Researcher: The target is a putative DNA-binding protein from the TACK group.

Target sequence: MLEVQPPISRFFPFPQSNRAPIYLEPAELEALRLVDLEGLSQEDAGERMKVSRGTVWRLLQSARKKVVQALTEGRPIFINP

Starting antibody Fv, numbered sequentially along each chain: VH: EVQLVESGGGLVQPGGSLRLSCAASGFTINLYYMHWVRQAPGKGLEWVAGIYRFQSYTYYADSVKGRFTISADTSKNTAYLQMNSLRAEDTAVYYCARRSRGPEGTLAYWGQGTLVTVSS VL: DIQMTQSPSSLSASVGDRVTITCRASQFEEYAVYAWYQQKPGKAPKLLIYGASKLQSGVPSRFSGSGSGTDFTLTISSLQPEDFATYYCQQYYINLYTFGQGTKVEIK

Modelled complex:
């Protein structure tokens, strides 16, 4: 179960270098929020998300790569409508 | 290793109902977008429906809206397609597919398919 | 209402031939992404190319994709016996997948 709906579905860079979107999944965003914004351990984030710590780790690896890719390639981030 | 196994296909009369199942292993179904894609005999691929159980999001092709319902049971790690008011044009092999976690949202993993035949 | 149209619908070719398949979207969609799939008889589709031009892991380098806007191309640089199959282009845009009608590649 999700604790928080993402408040922003799409994020556009300015200027936009590449129009190809990067799809960031809500589960990836939630892992980022709990660990990187709220400062929870991966174990505590896993308890909140009702998944294993290993699952949180995998979501974070994917999510962090996507965010950095969007920033470095000037691509929009799409979080599902 | 990711595996998807469809079941529940068969012969059904027009106006009838059928429920397809997609049993998943090697991953947690509620954390991925799951889709049904069908292929009529001798024809191309047609996307039918999708679900993202983590957010309870569902999506349908216009051709099936109001007649088909996609769902998922996380305790059984299984996705379902409830098909009602079936028509002859719904005759197809129905594939279950999982969206890649990658940034482009492609369908990287597929099951073997299950045949649905709608005939008098 | 997006339609994906492939050309040709079928072709015959010999082992070693260069094969080119094209795909056209009926309208430009600024944030759409594109992929190519291979399907052999009785089997599920297999992803070959994603993001219009990126090679999926495990796919031989003789496959390549290109294109932008509404026009996309799949190229097989030197056709092998295992490449005789039907190929589909696919657009993804905001929860919707649209496939082309397919191109059947047959042995000459």
């Amino acid at each position: 179960m999700l604790e928080v709906q993402p408040p922003i579905s799409r994020f556009f860079p300015f200027p936009q270098s590449n129009r190809a979107p990067i799809y960031l999944e809500p589960a990836e965003l939630e892992a980022l929020r709990l660990v990187d914004l709220e400062g929870l351990s991966q174990e505590d984030a896993g308890e909140r998300m009702k998944v294993s710590r290993g699952t949180v780790w995998r979501l974070l690896q994917s999510a962090r790569k996507k965010v950095v890719q969007a920033l470095t390639e000037g691509r929009p981030i799409f979080i599902n409508p | 290793e990711v595996q998807l196994v469809e079941s529940g296909g068969g012969l059904v009369q027009p106006g009838g109902s059928l429920r397809l199942s997609c049993a998943a292993s090697g991953f947690t179904i509620n954390l991925y977008y799951m889709h049904w894609v069908r292929q009529a005999p001798g024809k191309g691929l047609e996307w039918v429906a999708g679900i993202y159980r983590f957010q309870s999001y569902t999506y349908y092709a216009d051709s099936v809206k109001g007649r088909f319902t996609i769902s998922a049971d996380t305790s059984k790690n299984t996705a379902y397609l409830q098909m009602n008011s079936l028509r002859a044009e719904d005759t197809a092999v129905y594939y279950c597919a999982r969206r890649s976690r990658g940034p482009e949202g492609t369908l990287a993993y597929w099951g073997q398919g299950t045949l649905v035949t709608v005939s008098s | 209402d997006i339609q994906m149209t492939q050309s040709p619908s079928s072709l015959s070719a010999s082992v070693g031939d260069r094969v080119t398949i094209t795909c056209r979207a009926s309208q430009f969609e600024e944030y759409a992404v594109y992929a190519w799939y291979q399907q052999k008889p009785g089997k599920a589709p297999k992803l070959l190319i994603y993001g219009a031009s990126k090679l999926q892991s495990g796919v031989p380098s003789r496959f390549s994709g290109s294109g932008s806007g509404t026009d996309f191309t799949l190229t097989i640089s030197s056709l092998q016996p295992e490449d005789f199959a039907t190929y589909y282009c696919q657009q993804y845009y905001i929860n919707l997948y649209t496939f082309g009608q397919g191109t059947k590649v047959e042995i000459k």

Modeller: All the structures and binding changes here are computational predictions, and none is confirmed by measurement.

Researcher: Does the VH Y33M design lose affinity for the target?

Modeller: Yes, a large loss is predicted. VH Tyr33, in CDR-H1, lies against target Glu25. With methionine there, the complex has no reliable modelled arrangement, so the new contacts are unknown. A flexible thioether chain may be a poor substitute for a flat ring with a hydroxyl beside this polar residue. The starting design remains the template.

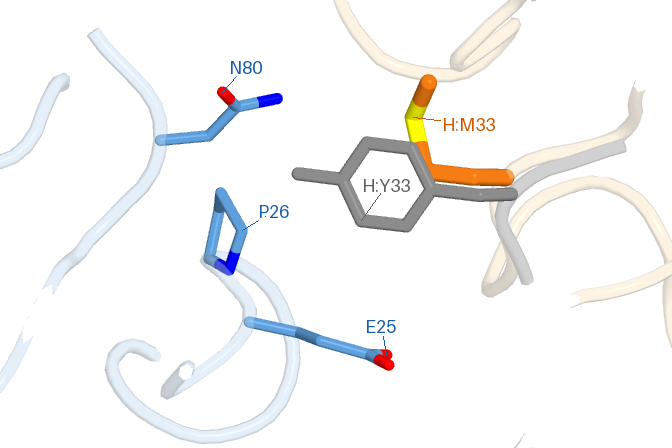
VH Y33M overlaid on the template's pose near target Glu25, Pro26 and Asn80, with the old side chain gray, the new one orange and target residues blue. These views use one predicted model apiece and draw its polar contacts as dashes; some don't hold up in repeat predictions, and the text doesn't count them.

Researcher: Predict the consequence of VH F54Y + VL E30I for target engagement.

Modeller: Probably much weaker engagement. VH Phe54, in CDR-H2, covers target Pro26, Ala27, Glu30 and Met49, while VL Glu30, in CDR-L1, forms a salt bridge with target Arg19. One mutation adds a hydroxyl and the other removes a charge. The design cannot be placed on the target with confidence, and this pair alone cannot show which mutation is responsible. Neither is kept.

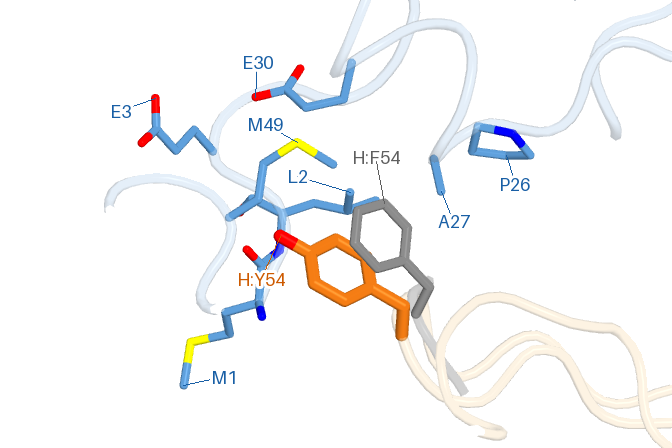
VH F54Y overlaid on the template's pose, with target residues including Pro26, Ala27, Glu30 and Met49.

Researcher: Does VL E30A improve binding, or is it a liability?

Modeller: It's predicted to be a serious liability. VL Glu30 both rests against target Arg19 and pairs with its positive charge. Alanine is short and uncharged, and no dependable binding mode emerges with it. That suggests the acidic side chain helps anchor CDR-L1, and the template keeps it.

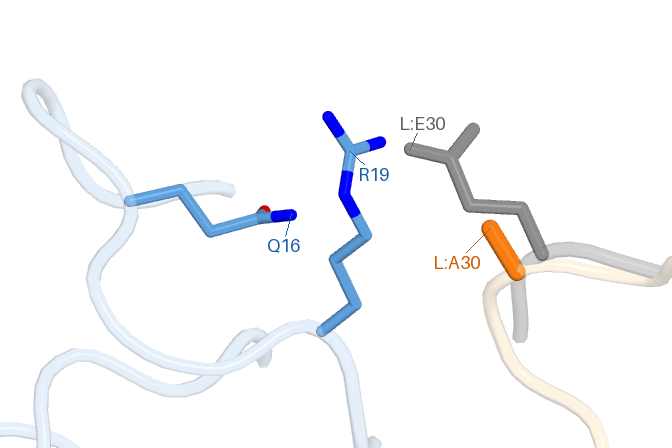
VL E30A overlaid on the template's pose beside target Gln16 and Arg19.

Researcher: Should I prioritize VH G102V when choosing which binders to make?

Modeller: No, deprioritize it; predicted binding falls sharply. VH Gly102, in CDR-H3, only grazes target Tyr23 and Lys66, so its contacts hardly explain the drop, and the valine design's placement is uncertain. My inference is that the loop needs glycine's backbone freedom here, or lacks room for a branched side chain.

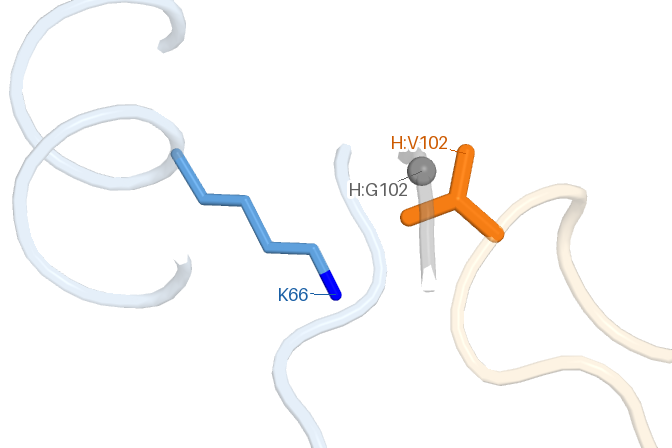
VH G102V beside target Lys66.

Researcher: What would you expect VH L31Y to do to the strength of binding, if anything?

Modeller: Probably weaken it greatly. VH Leu31, in CDR-H1, makes a hydrophobic contact with target Val51. Tyrosine gives no trustworthy complex to inspect, but its longer, rigid ring and polar tip may fit poorly where an aliphatic chain sits. Leucine stays.

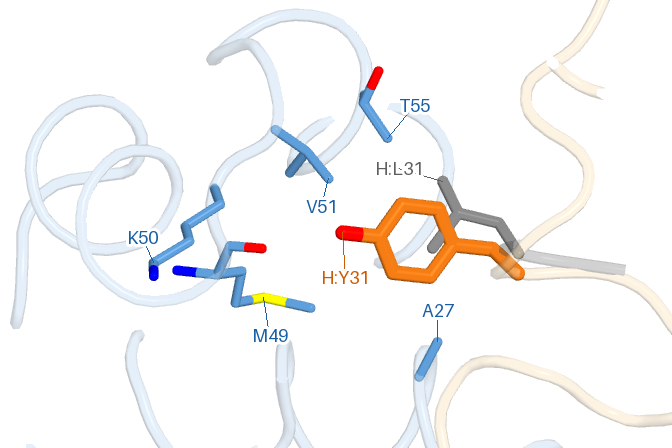
VH L31Y overlaid on the template's pose, with target residues including Met49, Val51 and Thr55.

Researcher: Can you tell me whether VH G105P damages the interface?

Modeller: No, it is predicted to benefit binding. VH Gly105 has no consistent contact with the target, whereas proline sits against target Tyr23. Proline rings pair well with aromatic rings, and its restricted backbone may also hold CDR-H3 in a suitable shape. This design becomes the template.

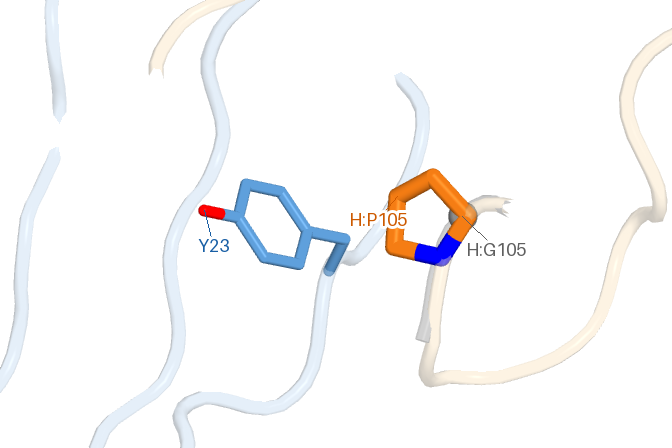
VH G105P beside target Tyr23.

Researcher: Does the VH P103S + E104Y design lose affinity for the target?

Modeller: No, predicted affinity is about preserved. Like the proline it replaces, VH Ser103 contacts target Ile22 and makes a backbone-to-backbone hydrogen bond with target Tyr23. It also adds a hydrogen bond to target Gln69. VH Tyr104 trades glutamate's salt bridge with target Arg75 for packing and a hydrogen bond, and VL Lys54 no longer sits near that arginine's like charge. Gains and losses may cancel, so the template is unchanged.

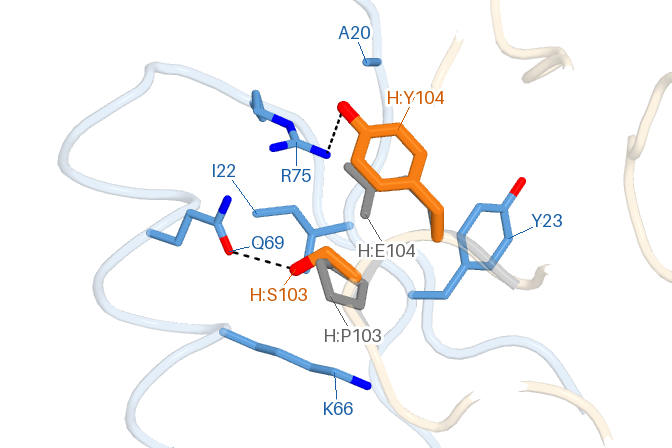
VH P103S + E104Y, with target residues including Ile22, Tyr23, Gln69 and Arg75.

Researcher: Predict the consequence of VH F54Y alone for target engagement.

Modeller: Probably no real change. Tyrosine covers the same target residues as phenylalanine: Pro26, Ala27, Glu30 and Met49. The shared aromatic ring seems to do the work. This points to VL E30I as the likelier cause of the earlier pair's loss, consistent with VL E30A, although the template has since changed. VH Phe54 stays.

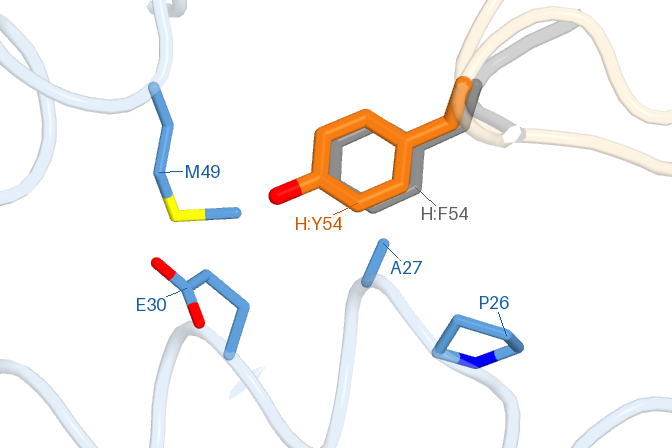
VH F54Y with target Pro26, Ala27, Glu30 and Met49.

Researcher: Does VH Q55T + R101G improve binding, or is it a liability?

Modeller: It improves predicted binding. VH Thr55 touches target Pro26, as glutamine does. VH Arg101 lies along target Glu25, Glu28 and Ser62 and forms a salt bridge with that Glu25. Glycine gives those up but retains the backbone hydrogen bond to target Lys66. Meanwhile, VH Arg99 takes over the salt bridge, and VH Gly102 gains its own backbone hydrogen bond to target Lys66.

Removing a long side chain may let the loop settle while a neighbour supplies the charge, but the two mutations' contributions cannot be separated. Both enter the template.

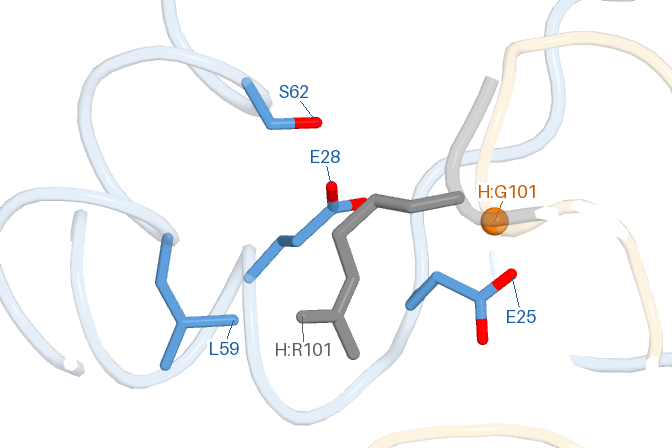
VH R101G with target Glu25, Glu28, Leu59 and Ser62.

Researcher: Should I prioritize VH P105S?

Modeller: No, deprioritize it; computed binding falls. Serine still contacts target Tyr23, so reaching that ring is apparently not enough. A small polar side chain offers less nonpolar surface and less backbone restraint than proline, and either could account for the loss.

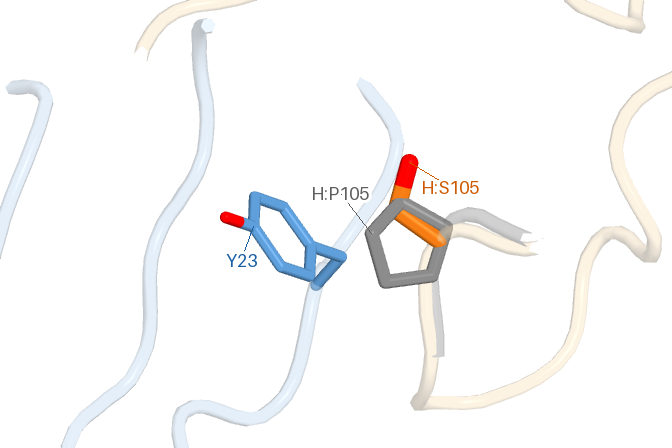
VH P105S beside target Tyr23.

Researcher: What would you expect VL I94M to do to binding strength, if anything?

Modeller: Probably nothing. VL Ile94, in CDR-L3, has no persistent target contact in this template, and methionine only brushes target Arg10. Neighbouring VL Asn95 gains a hydrogen bond to target Asn80, with no clear predicted benefit. Isoleucine stays.

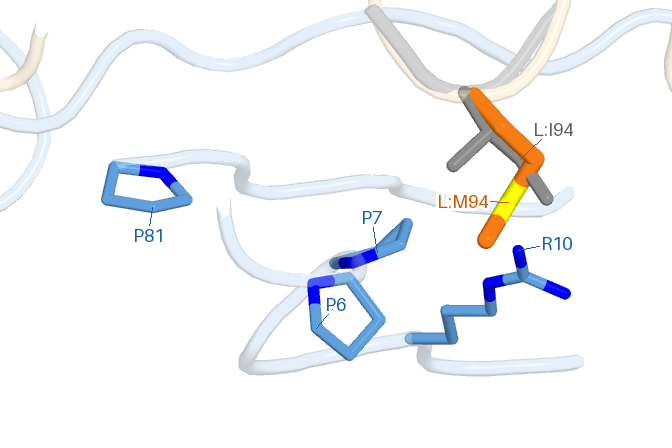
VL I94M with target Pro6, Pro7, Arg10 and Pro81.

Researcher: Can you tell me whether VH P105L damages the interface?

Modeller: Yes, binding is expected to suffer badly. Leucine keeps the contact with target Tyr23, but VH Gly101 and Gly102 both lose their backbone hydrogen bonds to target Lys66, and VH Tyr33 loses contact with target Pro81. Since glycine, serine and leucine all trail proline, I infer that its compact, constrained ring matters more than hydrophobicity alone. The template keeps proline.

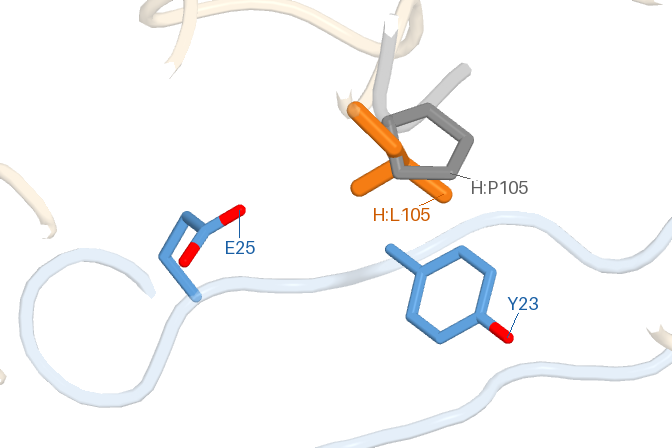
VH P105L with target Tyr23 and Glu25.

Researcher: Does the VL F28M design lose affinity for the target?

Modeller: No, modelled affinity is about the same. VL Phe28, in CDR-L1, makes no lasting target contact, and methionine just reaches target Arg19. Exchanging hydrophobic residues at this edge of the interface seems to matter little, and the mutation is not carried forward.

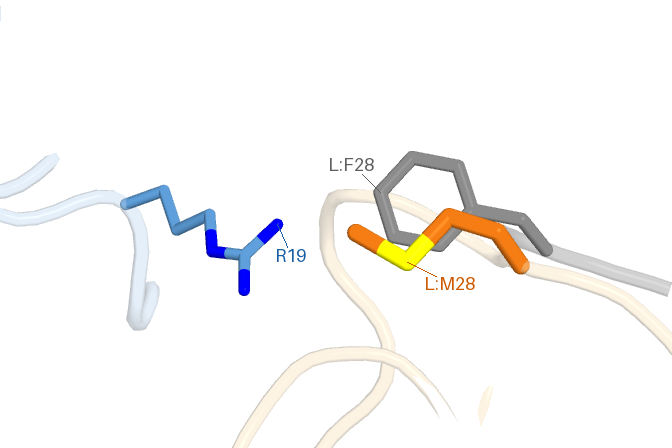
VL F28M beside target Arg19.

Researcher: Predict the consequence of VL V33N for target engagement.

Modeller: Probably stronger engagement. The local contacts don't explain it: VL Val33 rests on target Pro21, while asparagine only skims target Ala20. Elsewhere, VL Ile94 gains a backbone hydrogen bond to target Tyr23 and contact with target Asn80. In exchange, VL Tyr31 loses a hydrogen bond to target Gln16, and VL Tyr92 leaves target Tyr23. The benefit may come from the light-chain loops seating differently. This design becomes the template.

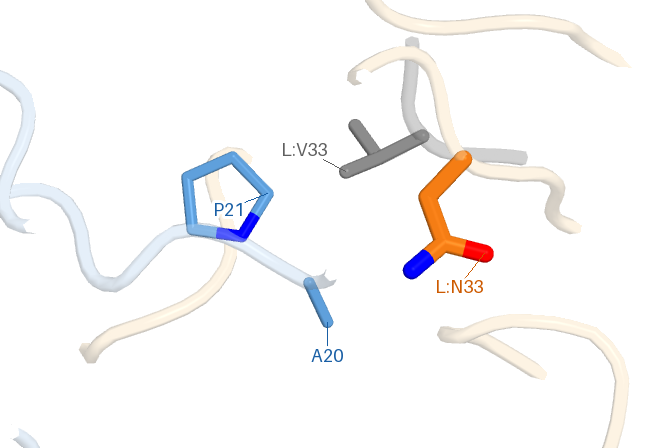
VL V33N with target Ala20 and Pro21.

Researcher: Does VH P103G improve binding, or is it a liability?

Modeller: It's a major liability in the predictions. VH Pro103 lies against target Ile22 and pairs its backbone with target Tyr23. Glycine loses both interactions, leaving glancing contacts with target Tyr23 and Lys66. The salt bridges from VH Arg99 to target Glu25 and VH Glu104 to target Arg75 also go, as does the bond from VH Gly101 to target Lys66.

VL Tyr31 regains its bond to target Gln16 and VL Ile94 meets target Arg10, without making up the loss. Serine is tolerated here alongside VH E104Y, so proline may not be essential, but glycine probably leaves the loop too flexible. The template stands.

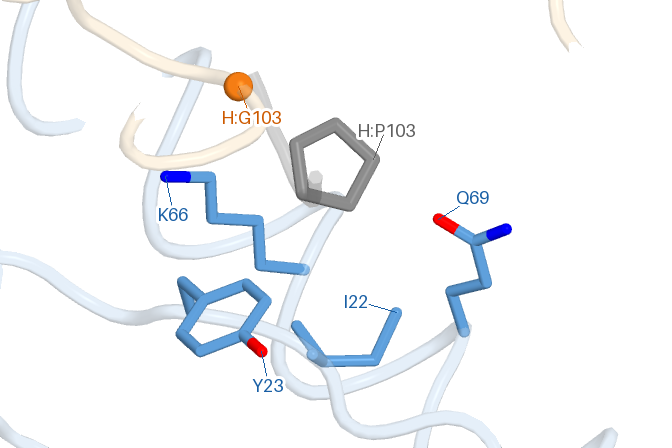
VH P103G with target Ile22, Tyr23, Lys66 and Gln69.

Researcher: Which design is best overall?

Modeller: The one carrying VH Q55T + R101G + G105P and VL V33N, which is predicted to bind far better than the starting design.

Its sequence: VH: EVQLVESGGGLVQPGGSLRLSCAASGFTINLYYMHWVRQAPGKGLEWVAGIYRFTSYTYYADSVKGRFTISADTSKNTAYLQMNSLRAEDTAVYYCARRSGGPEPTLAYWGQGTLVTVSS VL: DIQMTQSPSSLSASVGDRVTITCRASQFEEYANYAWYQQKPGKAPKLLIYGASKLQSGVPSRFSGSGSGTDFTLTISSLQPEDFATYYCQQYYINLYTFGQGTKVEIK

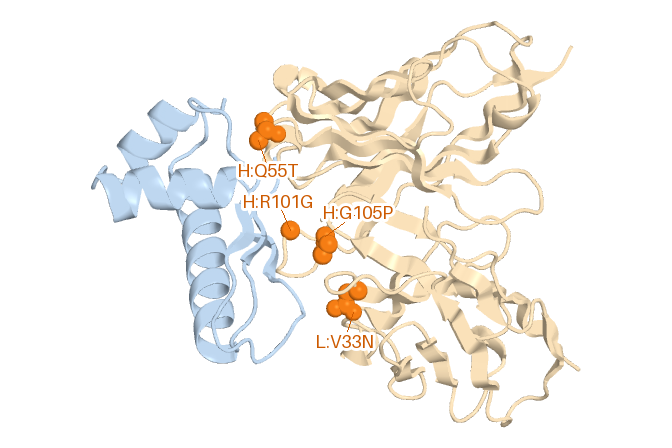
The whole final complex, with the target pale blue, the binder pale orange and the side chains that differ from the start as orange spheres.

Researcher: What does this target want from a binder?

Modeller: The predictions favor a CDR-H3 that brings its backbone to the target. Glycines at VH 101 and 102 hydrogen-bond to target Lys66, VH Pro103 meets target Ile22 and the backbone of Tyr23, and VH Pro105 rests on that tyrosine. Complementary charges flank this stretch, with VH Arg99 facing target Glu25 and VH Glu104 facing target Arg75.

Around it, they favor leucine at VH 31 against target Val51, tyrosine at VH 33 against target Glu25, and phenylalanine or tyrosine at VH 54 over target Pro26, Ala27 and Met49. In VL, they favor asparagine at 33 and glutamate at 30 beside target Arg19, although the final model shows that pair packing without a salt bridge. VL Tyr31 covers target Phe12, Pro21, Pro76 and Phe78, and VH Tyr52, Tyr57 and Tyr59 add contacts, but no mutation tests these tyrosines.

The predictions argue against methionine at VH 33, tyrosine at VH 31 and removing the acid at VL 30. Within CDR-H3, they disfavor valine at 102, glycine at 103, and leucine or, less severely, serine at 105, probably because each disturbs the loop shape that fits this target.